# A minibinder against a CHRD domain protein

The target is a CHRD domain-containing protein from Acetobacteraceae, and the sequence shown may be one domain of it. The site is a face of strands and neighboring loops, with histidines, glycines and basic side chains. Everything said here about structures and binding comes from computer predictions, not measurements.

Target sequence: MRYRSITALALGLAVSLPASAEVLHVQGQFKVEHGATNTVGGGIGGKLDTVKDTLTYHLHYRGLTGPINAIHLHGPADDGQDAGVLVPVPGPYTTKMHGVLHLTADQVKDIQDGKTYFNLHTAAHADGEARAQLMAK

Starting binder, 73 residues: VSIDDDDVDPDDPDMIRLMELYAEYERNGGLSPEKEAEMRRLFDKQYPGPNAGVPPDIDFLREMYEAFLRRRQ

Modelled complex:
């Protein structure tokens, strides 16, 4: 029943909060950067838990120039600006991935502020081939 | 939207089973623990990586299911 589905979503969003404000949806789409001219598809979605300080994510990508060397969460930066690594994403790296990142409170705030991005690094683009700026809802 | 329709193979038996479990979850408002474990195993096969102990995101499963239905038309 759709009514029970909504209840299951509330369990997945965290318990005890009215309106389920402690869990936010995040999303972003990969766009090429640093002079890359290939067409990259894909994106990232997930849930930011502001009580547990976690980001549960699922991502997919296609059209990179070669294998992934690294995936990182970067920040704080606005879209179009580079920043340092906040959290490395553990491998192995496949074109569809699912996992969890454990965050500091400052990193949770940076995600909520839209100041973070996932970055896909390849041999041809060691500084990053594609990035997805995260927006929380 | 976090998924492309091409990421959901409507002829893959594991995908078919995963989507059946999601449909049951929606219909009944939950699954037995055994079926939740089966759903997790099937999801982890579709989206591998450092995901041990991480439950599938039910909102993402809904997006997958919607793509699954579109591809079966």
């Amino acid at each position: 029943m759709r009514y029970r589905s909504i209840t299951a979503l509330a369990l997945g969003l965290a318990v005890s909060l009215p309106a389920s404000a402690e869990v936010l949806h995040v999303q972003g789409q990969f766009k090429v950067e640093h002079g890359a001219t290939n067409t990259v598809g894909g994106g990232i979605g997930g849930k930011l838990d502001t009580v547990k300080d976690t980001l549960t994510y699922h991502l997919h990508y296609r059209g990179l120039t070669g294998p992934i060397n690294a995936i990182h969460l970067h920040g704080p930066a606005d879209d179009g600006q580079d920043a340092g690594v906040l959290v490395p994403v553990p491998g192995p790296y496949t074109t569809k991935m699912h996992g969890v990142l454990h965050l500091t409170a400052d990193q949770v705030k940076d995600i909520q502020d839209g100041k973070t991005y996932f970055n896909l690094h390849t041999a041809a683009h060691a500084d990053g081939e594609a990035r997805a700026q995260l927006m929380a809802k | 939207v976090s998924i492309d329709d091409d990421d959901v193979d409507p002829d893959d038996p594991d995908m078919i089973r995963l989507m059946e479990l999601y449909a049951e979850y929606e219909r009944n408002g939950g699954l037995s623990p055994e079926k939740e474990a089966e759903m997790r195993r099937l999801f982890d096969k579709q989206y591998p990586g450092p995901n041990a102990g991480v439950p599938p995101d039910i909102d993402f499963l809904r997006e997958m299911y919607e793509a699954f239905l579109r591809r079966r038309q």

Each design makes substitutions in the current lead, the best binder so far, and is compared with it.

## Around target K47 and H58

Could I to T at position 3, Y to H at position 47 and D to A at position 59 weaken the interaction with the target? Yes, they likely do. In the lead, binder I3 grazes target H60, binder Y47 rests on target K96, M97 and H98, and helix 3's D59 forms a salt bridge with target K47. The variant cannot be placed confidently, and the three effects cannot be separated.

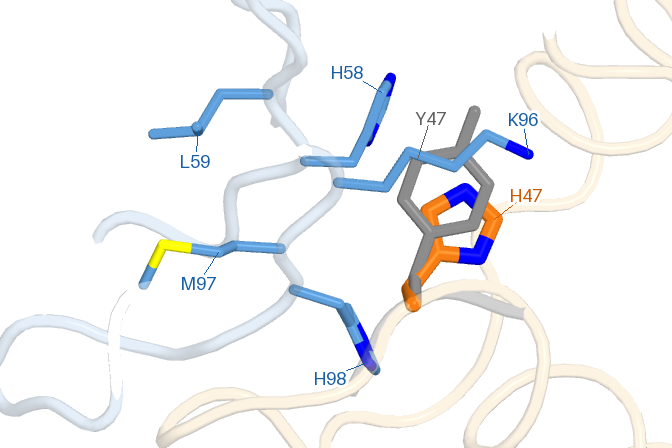
Y to H at binder position 47, overlaid on the earlier pose near target K96, M97 and H98, with the old side chain gray, the new one orange and target residues blue. These views use one predicted model apiece and draw its polar contacts as dashes; the description keeps to bonds found in a majority of the models.

Should D to N at position 57 be kept? No, it is predicted to undermine binding. The binder's loop aspartate forms a salt bridge with target K47, and neutral asparagine yields no reliable pose. This particular lead may depend on that charge pair to settle in place.

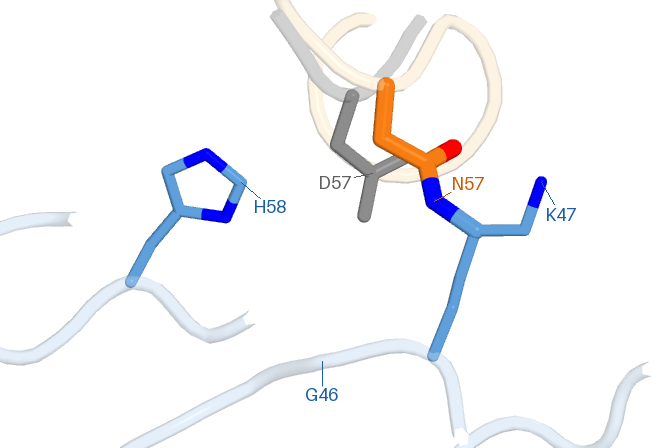
D to N at position 57, near target G46, K47 and H58.

Does F to Y at position 60 improve binding, or is it a liability? It is a predicted liability. Binder F60, in helix 3, lies against target H58, whereas the tyrosine variant has no dependable placement. The added hydroxyl may be hard to accommodate at a spot that suits a nonpolar ring.

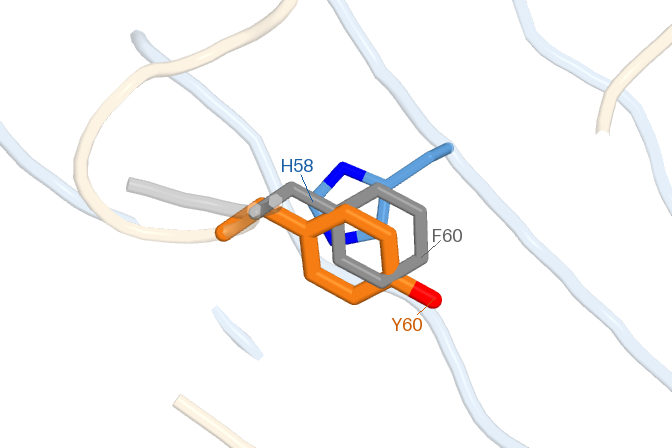
F to Y at position 60, beside target H58.

## Along target K96 and H98

What happens to binding with D to E at position 6, D to H at position 44 and Q to D at position 46? Predicted binding increases, and this design becomes the current lead. Binder E6, longer than the aspartate that had no steady partner, forms a salt bridge with target R62. In helix 2, two glancing contacts firm up: H44 packs and hydrogen-bonds with target H98, and D46 pairs with target K96. Binder N51 also gains a hydrogen bond to target H98's backbone. Charge matching plausibly helps, although no substitution is isolated.

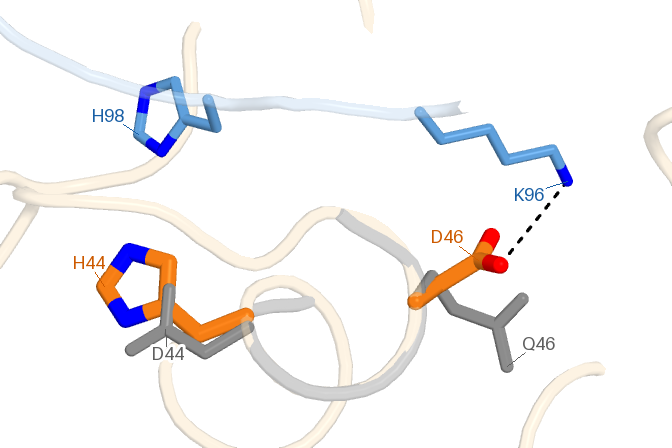
D to H at position 44 and Q to D at position 46, with target K96 and H98.

Could D to T at position 7 and F to M at position 43 weaken the interaction? Yes, the predicted weakening is large. Binder D7 lies against target K96, with a backbone hydrogen bond, and binder F43 leans on target H98. The variant gives up a charge and a ring, and either loss might explain its uncertain pose.

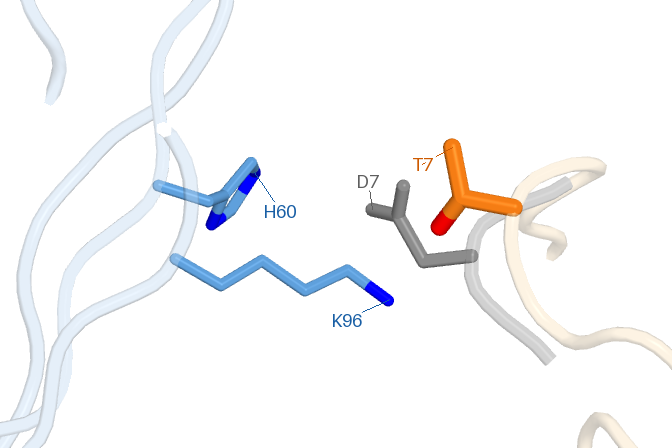
D to T at position 7, overlaid on the earlier pose near target H60 and K96.

Should V to L at position 1 and Y to M at position 47 be adopted? No, they seem to undermine modelled binding severely. Binder V1 only brushes target Q27 and Q29, while binder Y47 covers target K96 and M97. No trustworthy pose emerges. Losing the broad tyrosine ring is the likelier cause, though this is unproven.

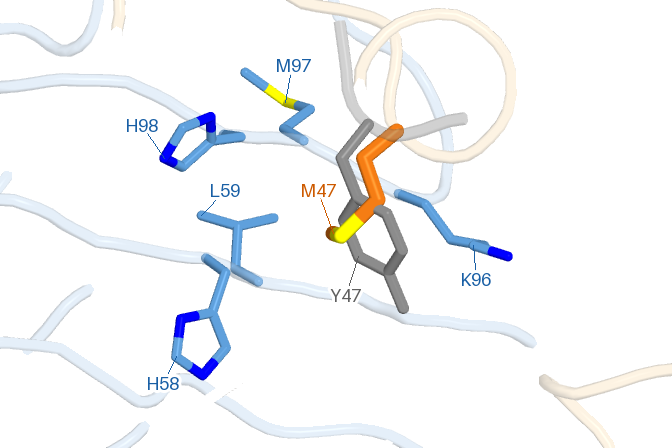
Y to M at position 47, near target K96, M97 and H98.

## The binder's N-terminal loop

Does S to I at position 2 improve binding, or is it a liability? It greatly improves predicted binding, giving a new current lead. Serine hardly reaches target H60, but isoleucine packs against target Q27 and makes a backbone hydrogen bond to H60. Its branched, nonpolar side chain probably seats the loop against the strands.

Other contacts rearrange too. Binder F43's packing and H44's hydrogen bond move from target H98 to H58, binder Y47 reaches target L59, and binder P48 leaves target T94.

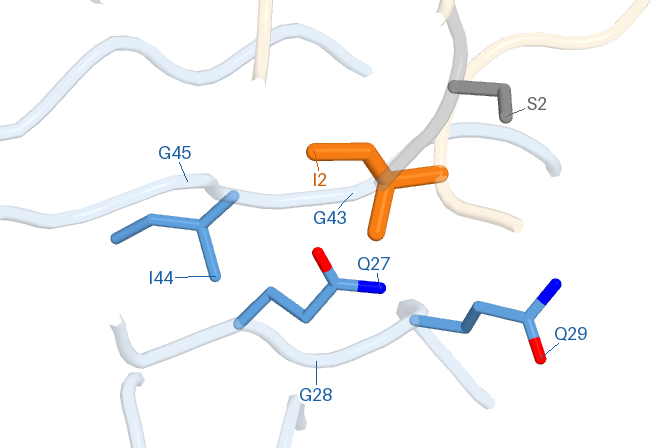
S to I at position 2, near target Q27, Q29 and G43.

What does E to P at position 6 do to binding? Predicted binding falls sharply. The glutamate's packing and salt bridge with target R62 disappear, and proline finds no lasting partner. The pose shifts, bringing binder D4 onto target G42 but costing binder I2 its contacts with target Q27 and H60. Both the missing charge and proline's constrained backbone may contribute.

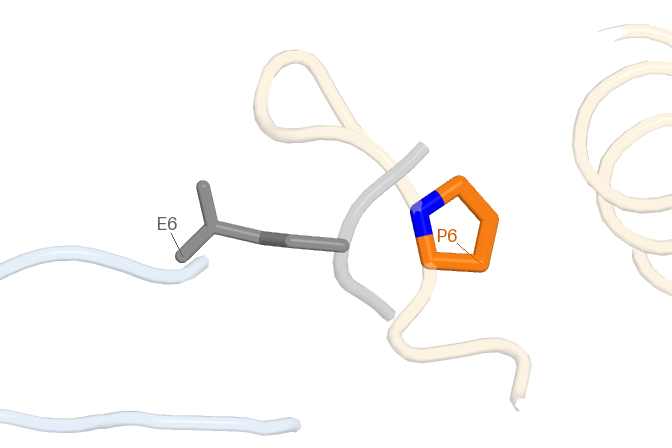
E to P at position 6, with the old binder overlaid on the new pose and no target residue close enough to draw.

Could I to T at position 3, F to L at position 43 and F to N at position 60 weaken the interaction? Yes, they likely weaken it greatly. In the lead, binder I3 touches target H60, binder F43 meets target H58, and binder F60 spans target G45, H58 and H60. The variant's placement is unresolved. Shrinking all three side chains probably removes too much nonpolar surface.

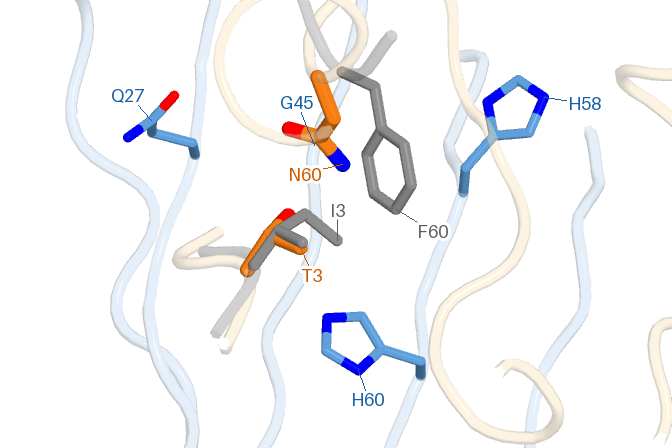
F to N at position 60 and I to T at position 3, overlaid on the earlier pose near target Q27, G45, H58 and H60.

## The histidine patch

Should F to Y at position 43 and P to S at position 55 be retained? No, they are predicted to undermine binding badly. Tyrosine rests on target H58 as phenylalanine did, and loop position 55 stays marginal, so the local contacts explain little. Farther away, binder D57 loses target K47 and binder D59 stops packing on target H25. New packing against target K96 and K137 apparently does not compensate.

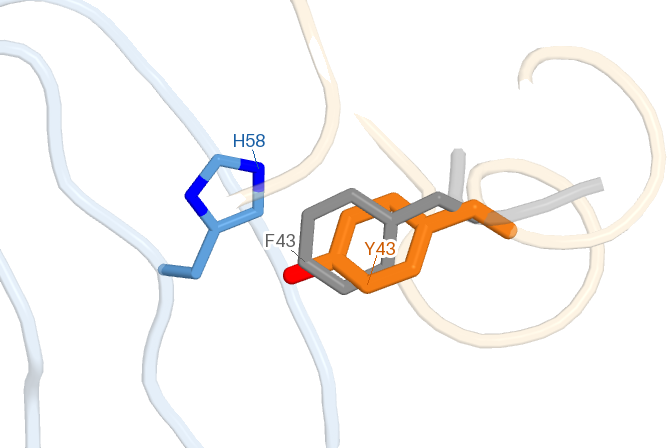
F to Y at position 43, beside target H58.

Do P to Q at position 48 and F to Q at position 60 improve binding, or are they a liability? They are a major predicted liability. Binder P48 hydrogen-bonds backbone to backbone with target H98, and binder F60 covers target G45, H58 and H60. With two flexible, polar glutamines, no convincing pose is found. Either a looser loop or the missing ring could be responsible.

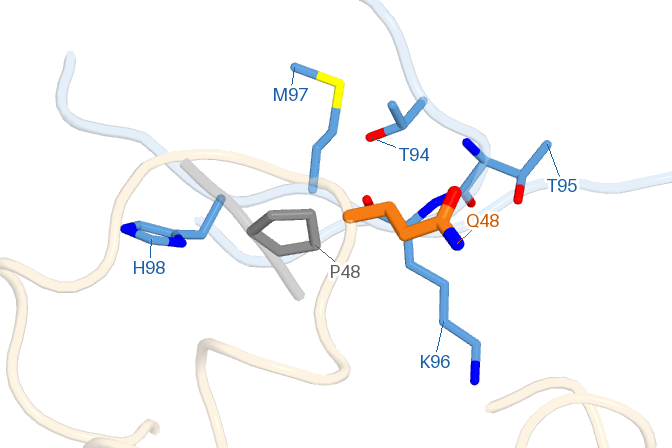
P to Q at position 48, overlaid on the earlier pose near target T94, K96 and H98.

What happens to binding with P to I at position 55? It is predicted to decrease steeply. Both residues only skim target H58, yet binder D57 and D59 lose their salt bridges to target K47, and D57 moves onto target G45 and H58. Proline may shape the loop that presents these acids, which would also fit the earlier serine variant.

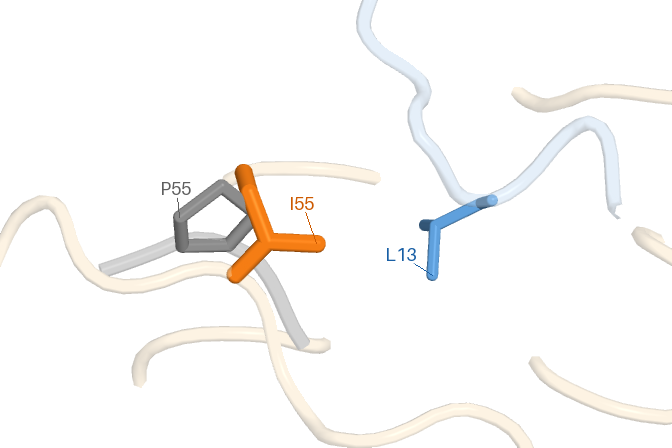
P to I at position 55, with the old binder overlaid on the new pose and target L13 drawn.

Could D to W at position 7 and Y to M at position 47 weaken the interaction? Yes, a large loss is predicted. Binder D7 now touches target H60 and pairs with target R62. Binder Y47 spans target H58, L59, H60, K96 and M97, with a backbone hydrogen bond to H98. The variant cannot be positioned reliably. Tryptophan cannot form the salt bridge, and methionine probably covers less than the ring, but their effects are confounded.

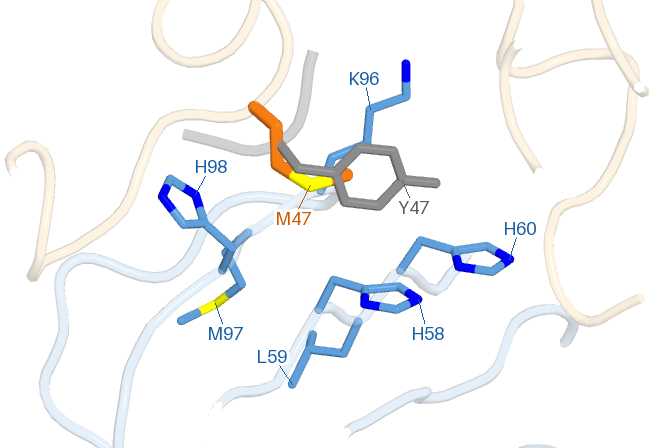
Y to M at position 47, among target H58, L59, H60, K96, M97 and H98.

## The start of helix 3

Should D to S at position 59 be carried forward? No, it seems to undermine computed binding. The aspartate packs against target H25 and pairs with target K47, while serine merely grazes target Q27. Binder D57 loses K47 as well, suggesting that the acid at 59 steadies this whole edge.

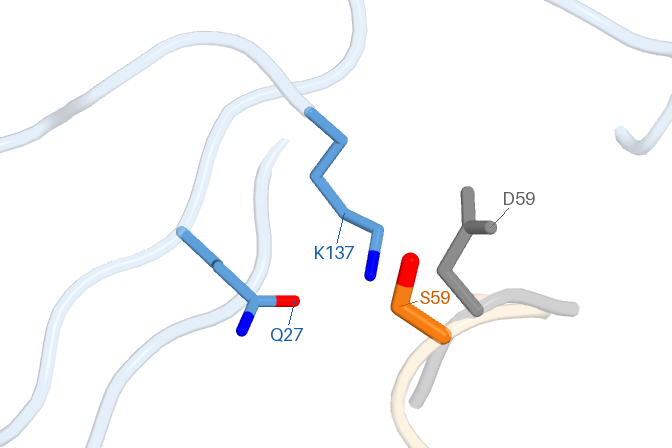
D to S at position 59, with the old binder overlaid on the new pose near target Q27 and K137.

Do I to F at position 3 and D to N at position 57 improve binding, or are they a liability? They improve predicted binding, and this design becomes the current lead. Binder F3 packs against target H60, as isoleucine did, while binder N57 still touches target K47 without the salt bridge. Binder I2 gains target G43, and binder V1 loses a backbone hydrogen bond to target Q29.

The ring may suit the histidine better. However, N57 alone was unfavorable in a different lead, so neither substitution can be credited separately.

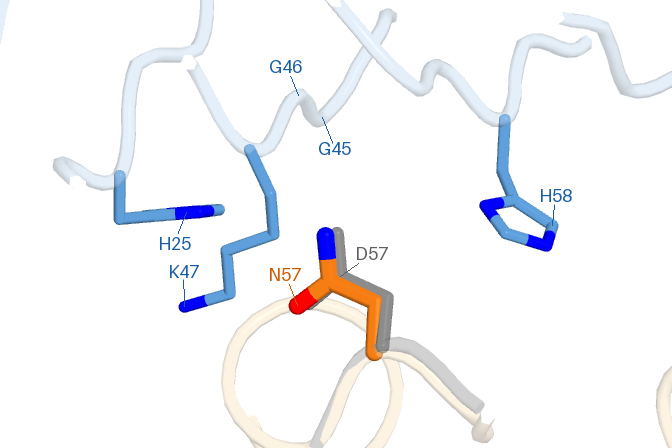
D to N at position 57, near target H25, K47 and H58.

## The loops facing the strands

What happens to binding with I to P at position 2, D to Q at position 46 and N to D at position 57? Predicted binding drops sharply. Binder P2 loses the packing on target Q27 and G43 and the backbone hydrogen bond to target H60, perhaps because proline has no amide hydrogen. Binder Q46 gives up the salt bridge to target K96, while D57 restores one to target K47. The pose shifts, and binder E6 and D7 lose contacts with target R62.

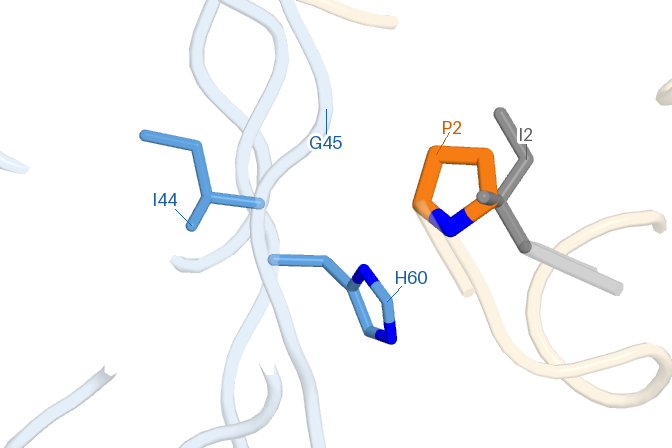
I to P at position 2, with the old binder overlaid on the new pose near target I44, G45 and H60.

Could I to W at position 2 weaken the interaction? Yes, it likely weakens it substantially. Tryptophan keeps target Q27 and the backbone bond to target H60, trading target G43 for I44 and G45. However, binder N57 and D59 both lose target K47. The bulky ring may nudge the binder out of alignment, so filling more space locally need not help.

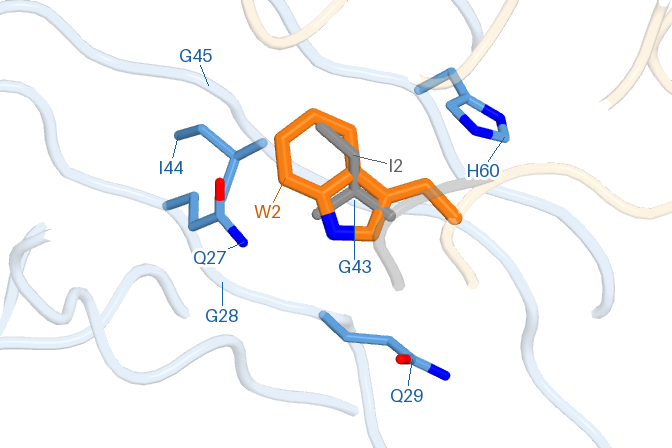
I to W at position 2, near target Q27, G43, I44, G45 and H60.

Should P to F at position 48 and N to F at position 51 be included? No, they are predicted to undermine binding heavily. Binder F48 reaches target P92 and T94, but its backbone-to-backbone bond moves from target H98 to K96. Binder F51 makes no steady contact, whereas asparagine engaged target H98 and V100. Binder Y47 also loses target L59 and H60, suggesting that the loop has slipped along the strand.

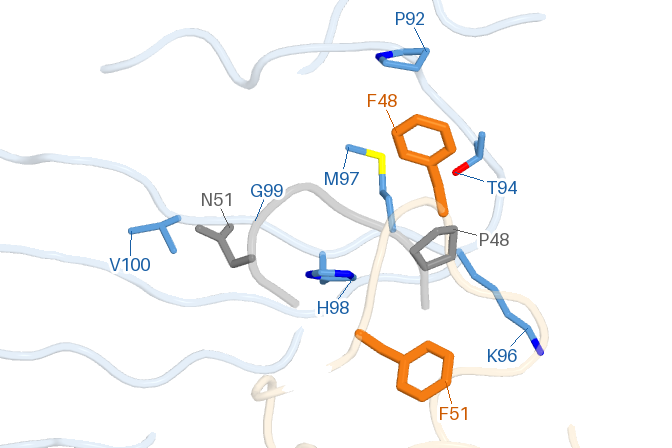
P to F at position 48 and N to F at position 51, near target P92, T94, K96, H98 and V100.

## What this target wants from a binder

The best design overall carries I2, F3, E6, H44, D46 and N57. It has a confidently modelled interface and is predicted to bind far better than the starting binder.

Its sequence: VIFDDEDVDPDDPDMIRLMELYAEYERNGGLSPEKEAEMRRLFHKDYPGPNAGVPPNIDFLREMYEAFLRRRQ

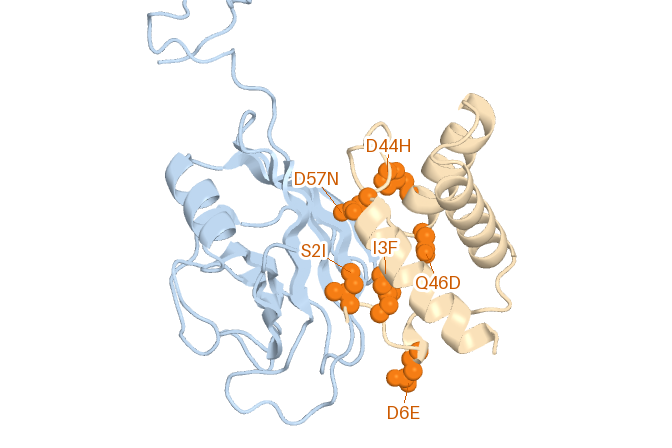
The whole final complex, with the target pale blue, the binder pale orange and side chains that differ from the start as orange spheres.

The predictions favor a medium-sized, branched nonpolar residue at binder position 2, against target Q27 and G43. They favor rings on the target's histidine patch, supplied by binder F3, F43, H44, Y47 and F60, although only position 60 was changed alone. They also favor acids facing the target's basic residues: binder D4, E6 and D7 at R62, D46 at K96, and D59 at K47. Position 57 can be neutral in the final setting.

Binder P48 and N51 appear to hold their loop along target H98, and P55 seems to support the approach to target K47. The predictions argue against replacing these residues, against proline at binder position 2 or 6, against tryptophan at 2, and against a polar group at 60.